This site on a DUF2283 domain-containing protein poses a mixed chemical problem. Helices with small and nonpolar side chains lie beside strands rich in arginine and lysine, so a binder has to cover greasy surface while accommodating positive charge. The binder here is a nanobody, numbered sequentially along its chain rather than by an antibody scheme.

Target: MNSVRITYDSEGDTLYISFGQPRGGTGYQISDQILLRLEPAGCVPVGLTIFNFLHHINSGQGIELDDVDDDLATALASKPVSQFLRVRKHNGKLAAYLREPSLREAVST

Starting nanobody: QVQLVESGGGLVQPGRSLRLSCAASGYDDDFLYMAWYRQAPGKQRELVASIINWSIKNYADSVKGRFTISRDNGKNTVYLQMNSLKPEDTAVYYCNVNVGDYWGQGTQVTVSS

Here is the predicted structure of the unmutated complex.
């Protein structure tokens, strides 16, 4: 099982999630609210940043994703990411939903 | 709650074909990841085929060229077309969605003379 580190910045309302040991990666801003970091070569996720976290988790609204290519789609479907984001297709567009019990519990501690 | 219903399994002779179906219900949206796994007696469950984002298809080496995964747009239904079946394809076939989150009960495929 890969370790997961979660850090919440309450002043900025920003959640930072790291998958496994800290390592370099390329950041992809897949929406105004979600930054997904991948290893430089491939589709292996290394981190996830969620801006305006409490606002979105409290609303329960989906976050429309921008221009998701095959590497990003593969990373979104991977187990590390999918345990925090559920991705659905609505009216031809992909949207991410925050998995409330896991993420809300993480910031309460 | 998500429910997965597999169908299409059976007993067939070597060289024949079967088409498996799996319908996912319990949600209104479409899943990004859908897959077929199989487990033969005494073996570990193995990935047979996966489809991501309705387009990215992956296959186990043992089934490439014989099996085809597909899904309907606008439906959470995934198919596995199995051609040129061999006795070594005998297994319980399981539908999986959302990368291990949900599993069906399985459908038996038996390839025998």

All structures are predicted, and each outcome comes from comparing modelled interfaces rather than from measurement. Every swap is in the nanobody and is judged against the best design so far.

## Step 1: D30L and V99N

D30L in CDR1 and V99N in CDR3 together improve predicted binding. D30 only grazed the target, whereas L30 rests on target K89 and forms a backbone-to-backbone hydrogen bond with it. N99 trades valine's packing on target A77 and K79 for a hydrogen bond to the A77 backbone, and binder L32 gains target L94. Either swap could be responsible, and both are carried forward.

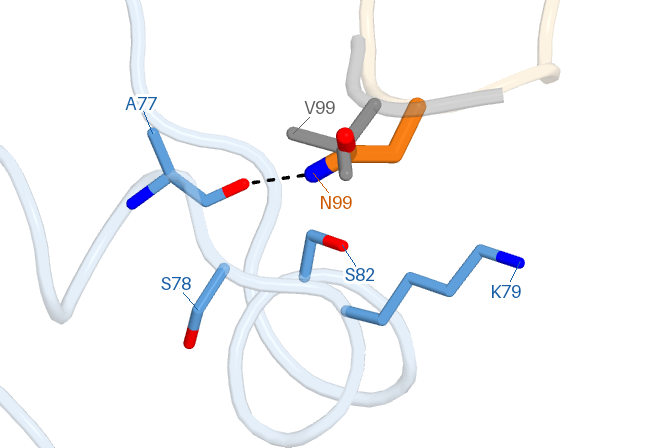
V99N near target A77, K79 and S82, with the old side chain gray, the new one orange and target residues blue. Each close-up shows one of several predicted models, with close polar atoms joined by dashes; only those that persist from model to model count as bonds in the text.

## Step 2: N53T

The calculation strongly disfavors N53T in CDR2. N53 lay against target A73, and with threonine the model finds no reliable placement for the binder. Branching close to the backbone may suit this loop poorly.

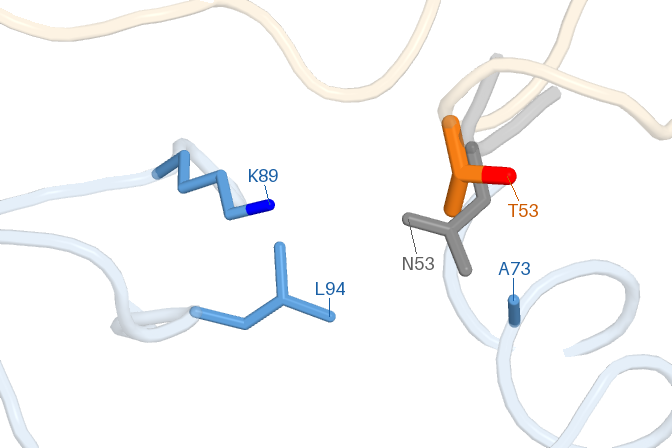
N53T with target A73, K89 and L94.

## Step 3: I56K

With I56K in CDR2, predicted binding falls sharply. Isoleucine packed against target D70. Lysine might seem a natural partner for that acid, but the complex becomes uncertain, suggesting that isoleucine's shape matters more than a possible charge pair.

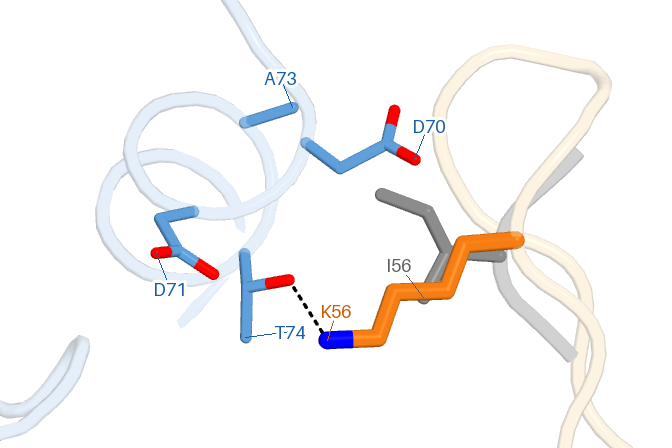
I56K beside target D70, A73 and T74.

## Step 4: I52Y

I52Y, also in CDR2, is heavily disfavored by the calculation. I52 covered A73, T74 and A77 on the target helix. No dependable pose emerges with tyrosine, whose ring may be too large for this close fit.

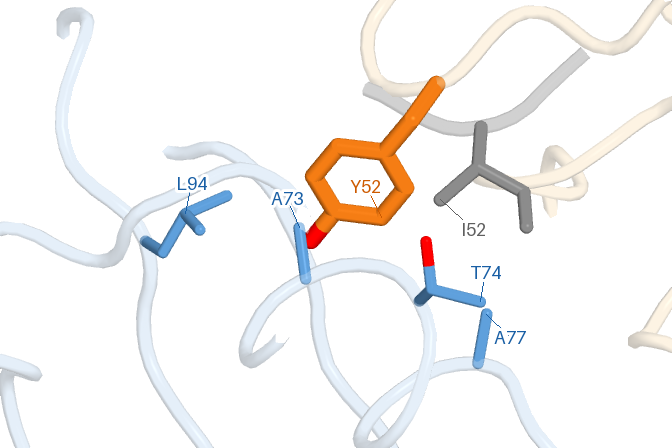
I52Y facing target A73, T74 and A77.

## Step 5: S55G

S55G greatly reduces predicted binding. This CDR2 serine only brushed target D70, so contacts do not explain why the pose becomes uncertain. Glycine may loosen the loop.

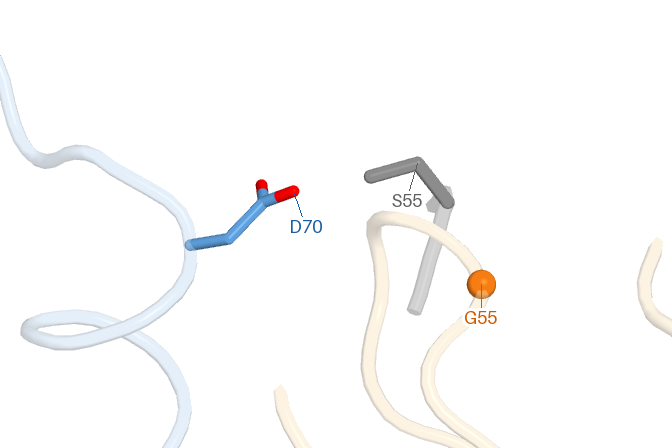
S55G near target D70.

## Step 6: L30V

Predicted binding is much reduced by L30V. Leucine supplied packing and a backbone hydrogen bond at target K89, while valine yields no trustworthy complex. The shorter side chain may fail to reach along the lysine's hydrocarbon stem.

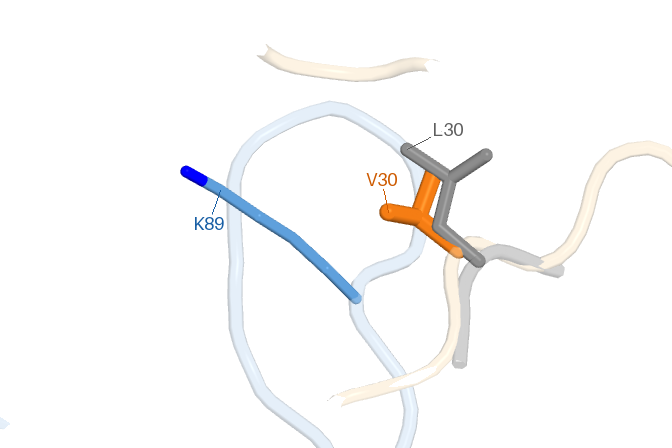
L30V next to target K89.

## Step 7: N99L and D101T

The CDR3 pair N99L and D101T is strongly disfavored by the calculation, and the binder cannot be placed reliably. Leucine lacks the amide for bonding to the target A77 backbone, and threonine cannot replace D101's salt bridges to target R86 and R99. Either loss could matter.

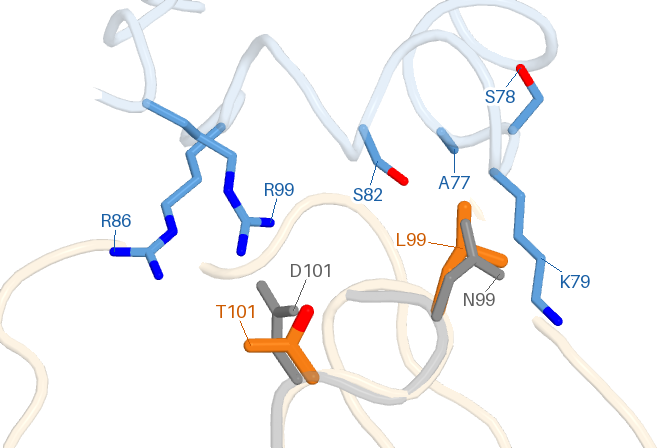
N99L and D101T, laid onto the earlier design's pose, with target A77, R86 and R99.

## Step 8: N99Y

N99Y reduces predicted binding. The hydrogen bond to target A77 gives way to glancing contact with target S82 and R99. In CDR1, Y27 and D29 also lose packing on target R88 and H90, respectively. A small polar side chain seems better suited here.

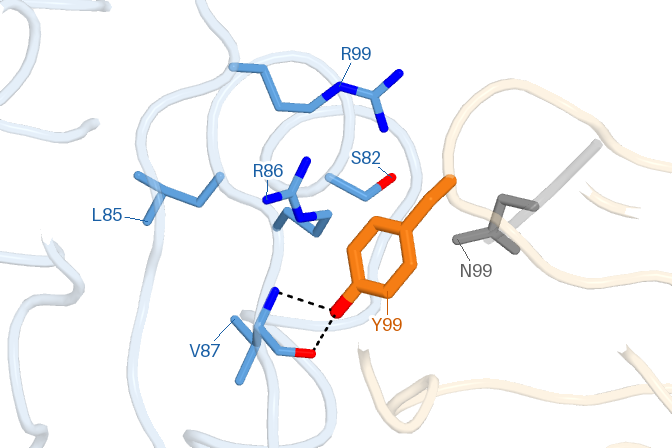
N99Y, with the old binder laid onto the new pose, near target S82, R86 and R99.

## Step 9: F31Y and N53W

Combining F31Y in CDR1 with N53W lowers predicted binding steeply. F31 skimmed target R88 and N53 lay on target A73, but the variant has no credible pose. Tryptophan may crowd the helix, though the tyrosine's share is unknown.

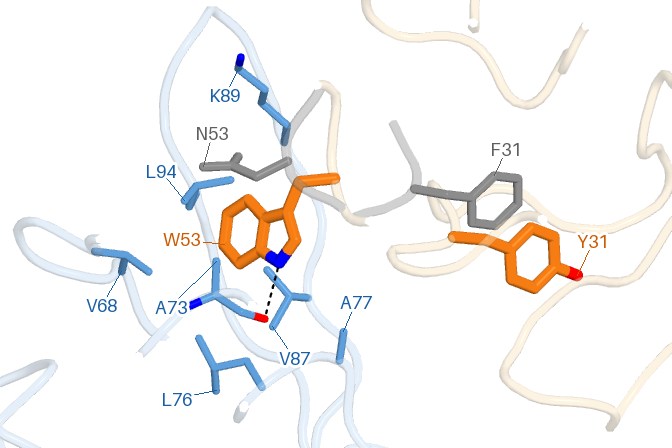
N53W and F31Y with target A73, L76, V87 and L94.

## Step 10: Y27F and I56S

The calculation weighs heavily against Y27F in CDR1 paired with I56S. Y27 packed on and hydrogen-bonded to target R88, while I56 packed on target D70. The swaps remove a hydroxyl and nonpolar bulk, and the placement is too uncertain to tell which matters.

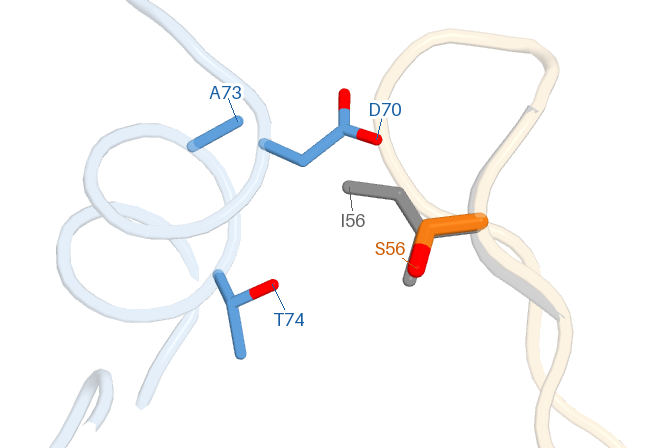
I56S, laid onto the earlier design's pose, near target D70, A73 and T74.

## Step 11: D29V and L30Q

Predicted binding drops far with D29V and L30Q in CDR1. D29 lay against target R88 and H90 and hydrogen-bonded to H90 and Y97, which valine's side chain cannot do. Glutamine makes the contact with target K89 more polar. No reliable pose remains to separate these effects.

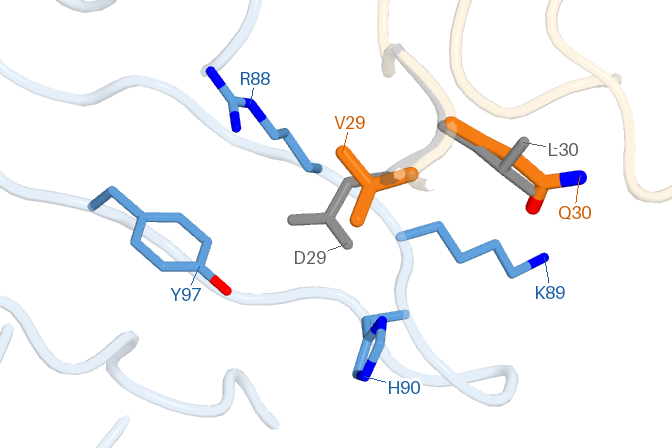
D29V and L30Q by target R88, K89, H90 and Y97.

## Step 12: F31Y and L32H

F31Y with L32H in CDR1 is markedly disfavored by the calculation, leaving the complex unresolved. L32 sat among target L76, A77, V87 and L94, a nonpolar patch that probably suits histidine poorly. F31Y, near target R88, is again not tested alone.

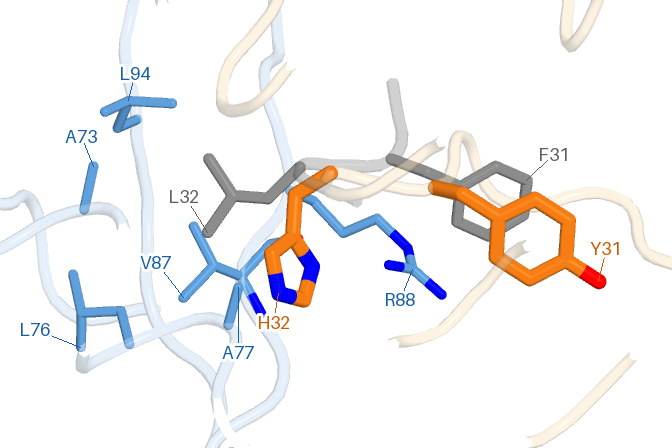
L32H and F31Y with target L76, A77, V87, R88 and L94.

## Step 13: Y27G and S55W

Y27G and S55W together reduce predicted binding. W55 packs on and hydrogen-bonds to target D70, which serine scarcely reached. However, G27 gives up tyrosine's hold on target R88, and binder N53 loses target A73. The losses appear to outweigh the gain.

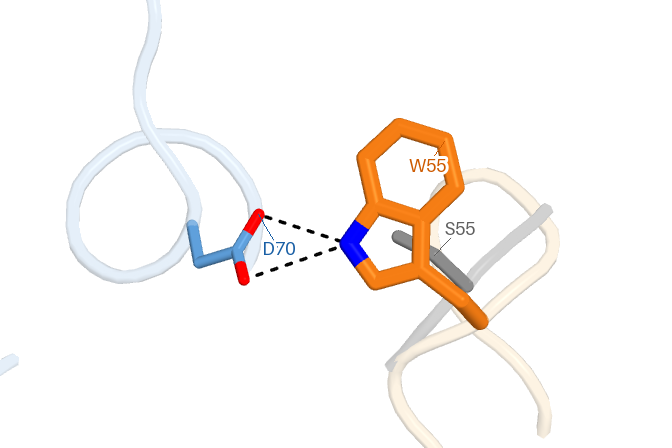
S55W beside target D70.

## Step 14: F31M

The calculation disfavors F31M. Phenylalanine made only marginal contact with target R88, and methionine makes no steady contact. So small a change explains little, although the ring may help support CDR1.

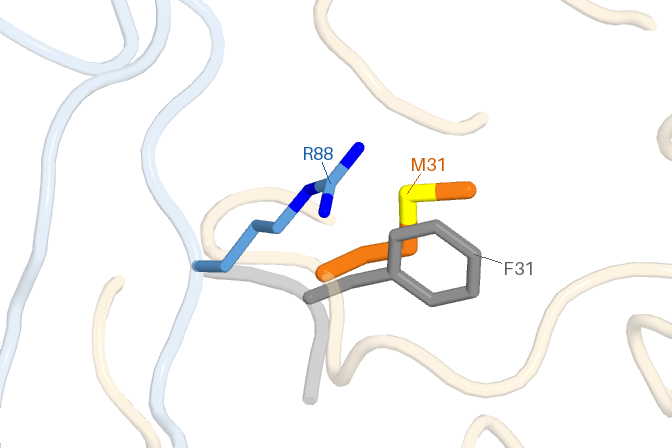
F31M near target R88.

## Step 15: D29F and L32W

Predicted binding is reduced by D29F with L32W. F29 keeps the packing on target R88 and H90 but loses aspartate's hydrogen bonds. W32 adds target A73 to leucine's contacts, and N99 gains target S82. Meanwhile, binder Y27, Y33 and I52 lose packing on target R88, A77 and T74, respectively. Neither swap can be blamed alone.

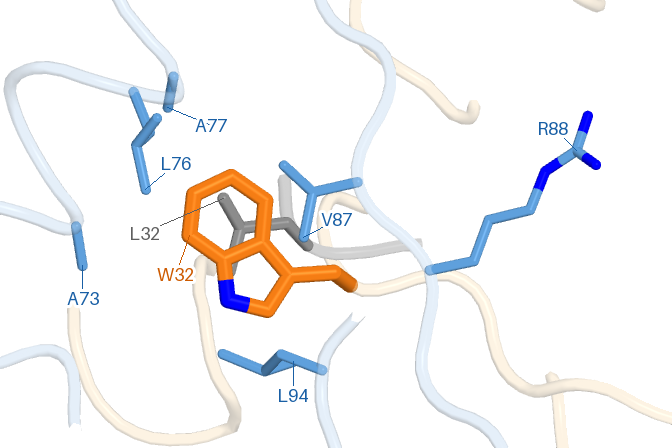
L32W among target A73, L76, A77, V87 and L94.

## Step 16: D29S

D29S lowers predicted binding. Serine still touches target R88, but the packing on H90 and the hydrogen bonds to H90 and Y97 disappear. Aspartate's reach and negative charge probably both suit this basic strand.

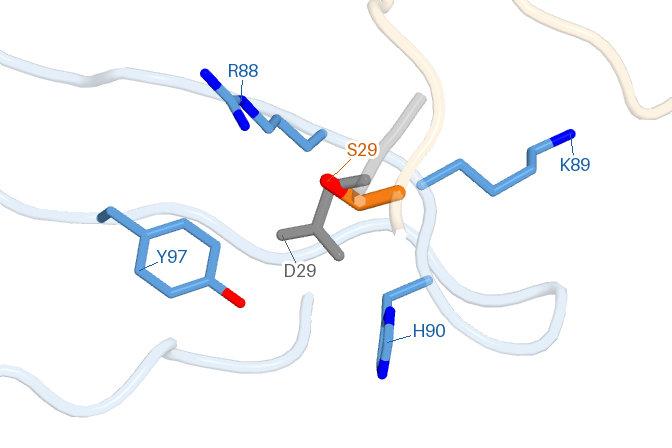
D29S with target R88, H90 and Y97.

## Step 17: L32F

L32F is favored by the calculation. Phenylalanine keeps leucine's contacts with target L76, A77, V87 and L94 and adds A73, although binder I52 loses target T74. A larger, wholly nonpolar side chain appears to fill this patch better. The swap joins the best design so far.

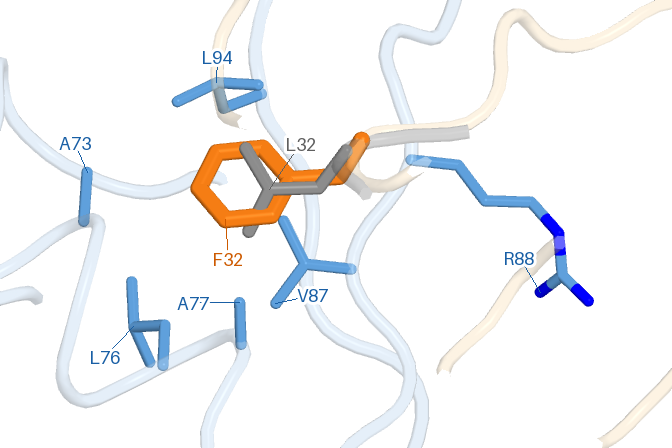
L32F among target A73, L76, A77, V87 and L94.

## Step 18: N98D

N98D in CDR3 improves predicted binding. Asparagine hardly touched target R86, V87 and R88. Aspartate packs on R86, forms salt bridges with R86 and R88, and makes a backbone hydrogen bond to target R99, while binder N99 gains target S82. With size almost unchanged, charge is the likely reason. This swap is kept.

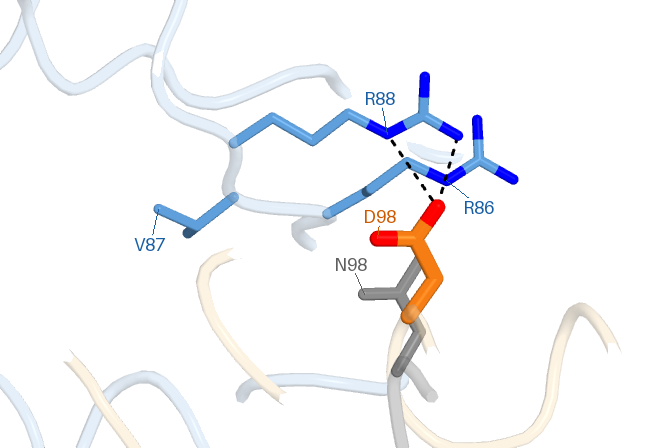
N98D facing target R86, V87 and R88.

## Step 19: L30F and D101A

L30F with D101A sharply reduces predicted binding, and no convincing pose is found. Phenylalanine alters the side chain resting on target K89, and alanine removes the carboxylate paired with target R86 and R99. Their separate costs are unknown.

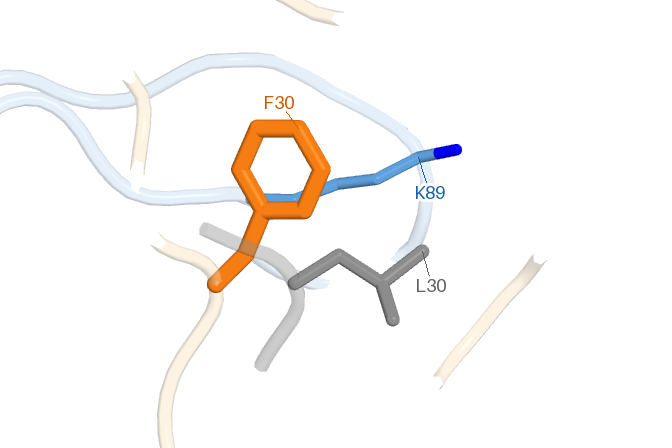
L30F next to target K89.

## What the predictions favor

The best design overall comes from step 18 and carries D30L, L32F, N98D and V99N. Its modelled interface is confident, and its predicted binding is much improved over the start.

Final nanobody: QVQLVESGGGLVQPGRSLRLSCAASGYDDLFFYMAWYRQAPGKQRELVASIINWSIKNYADSVKGRFTISRDNGKNTVYLQMNSLKPEDTAVYYCNVDNGDYWGQGTQVTVSS

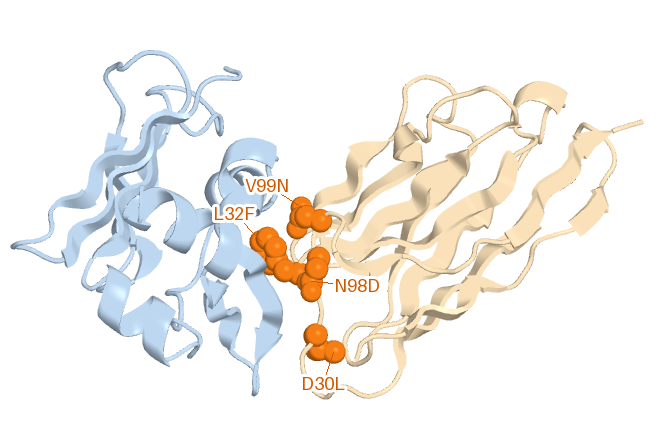
The final complex, with the target pale blue, the binder pale orange and side chains that differ from the start as orange spheres.

The predictions favor a nonpolar anchor with acids alongside it. Binder position 32 takes phenylalanine against target A73, L76, V87 and L94. Aspartates at 98 and 101 pair with the target's R86, R88 and R99, and another at 29 hydrogen-bonds to target H90. Leucine suits position 30, against target K89, and asparagine suits 99, where it bonds to the target A77 backbone. F31 rests on target R88 and is worth keeping.

In CDR2, the calculation favors the original residues: I52 and N53 on the target helix around A73, I56 on target D70, and S55 in the loop. W54, on target K89, remains untested.

Single swaps argue against tyrosine at 52 or 99, threonine at 53, glycine at 55, lysine at 56, valine at 30, serine at 29 and methionine at 31. Removing the acid at 101, replacing Y27 or putting histidine at 32 also looks unfavorable in the predictions, though those changes were tried only in pairs.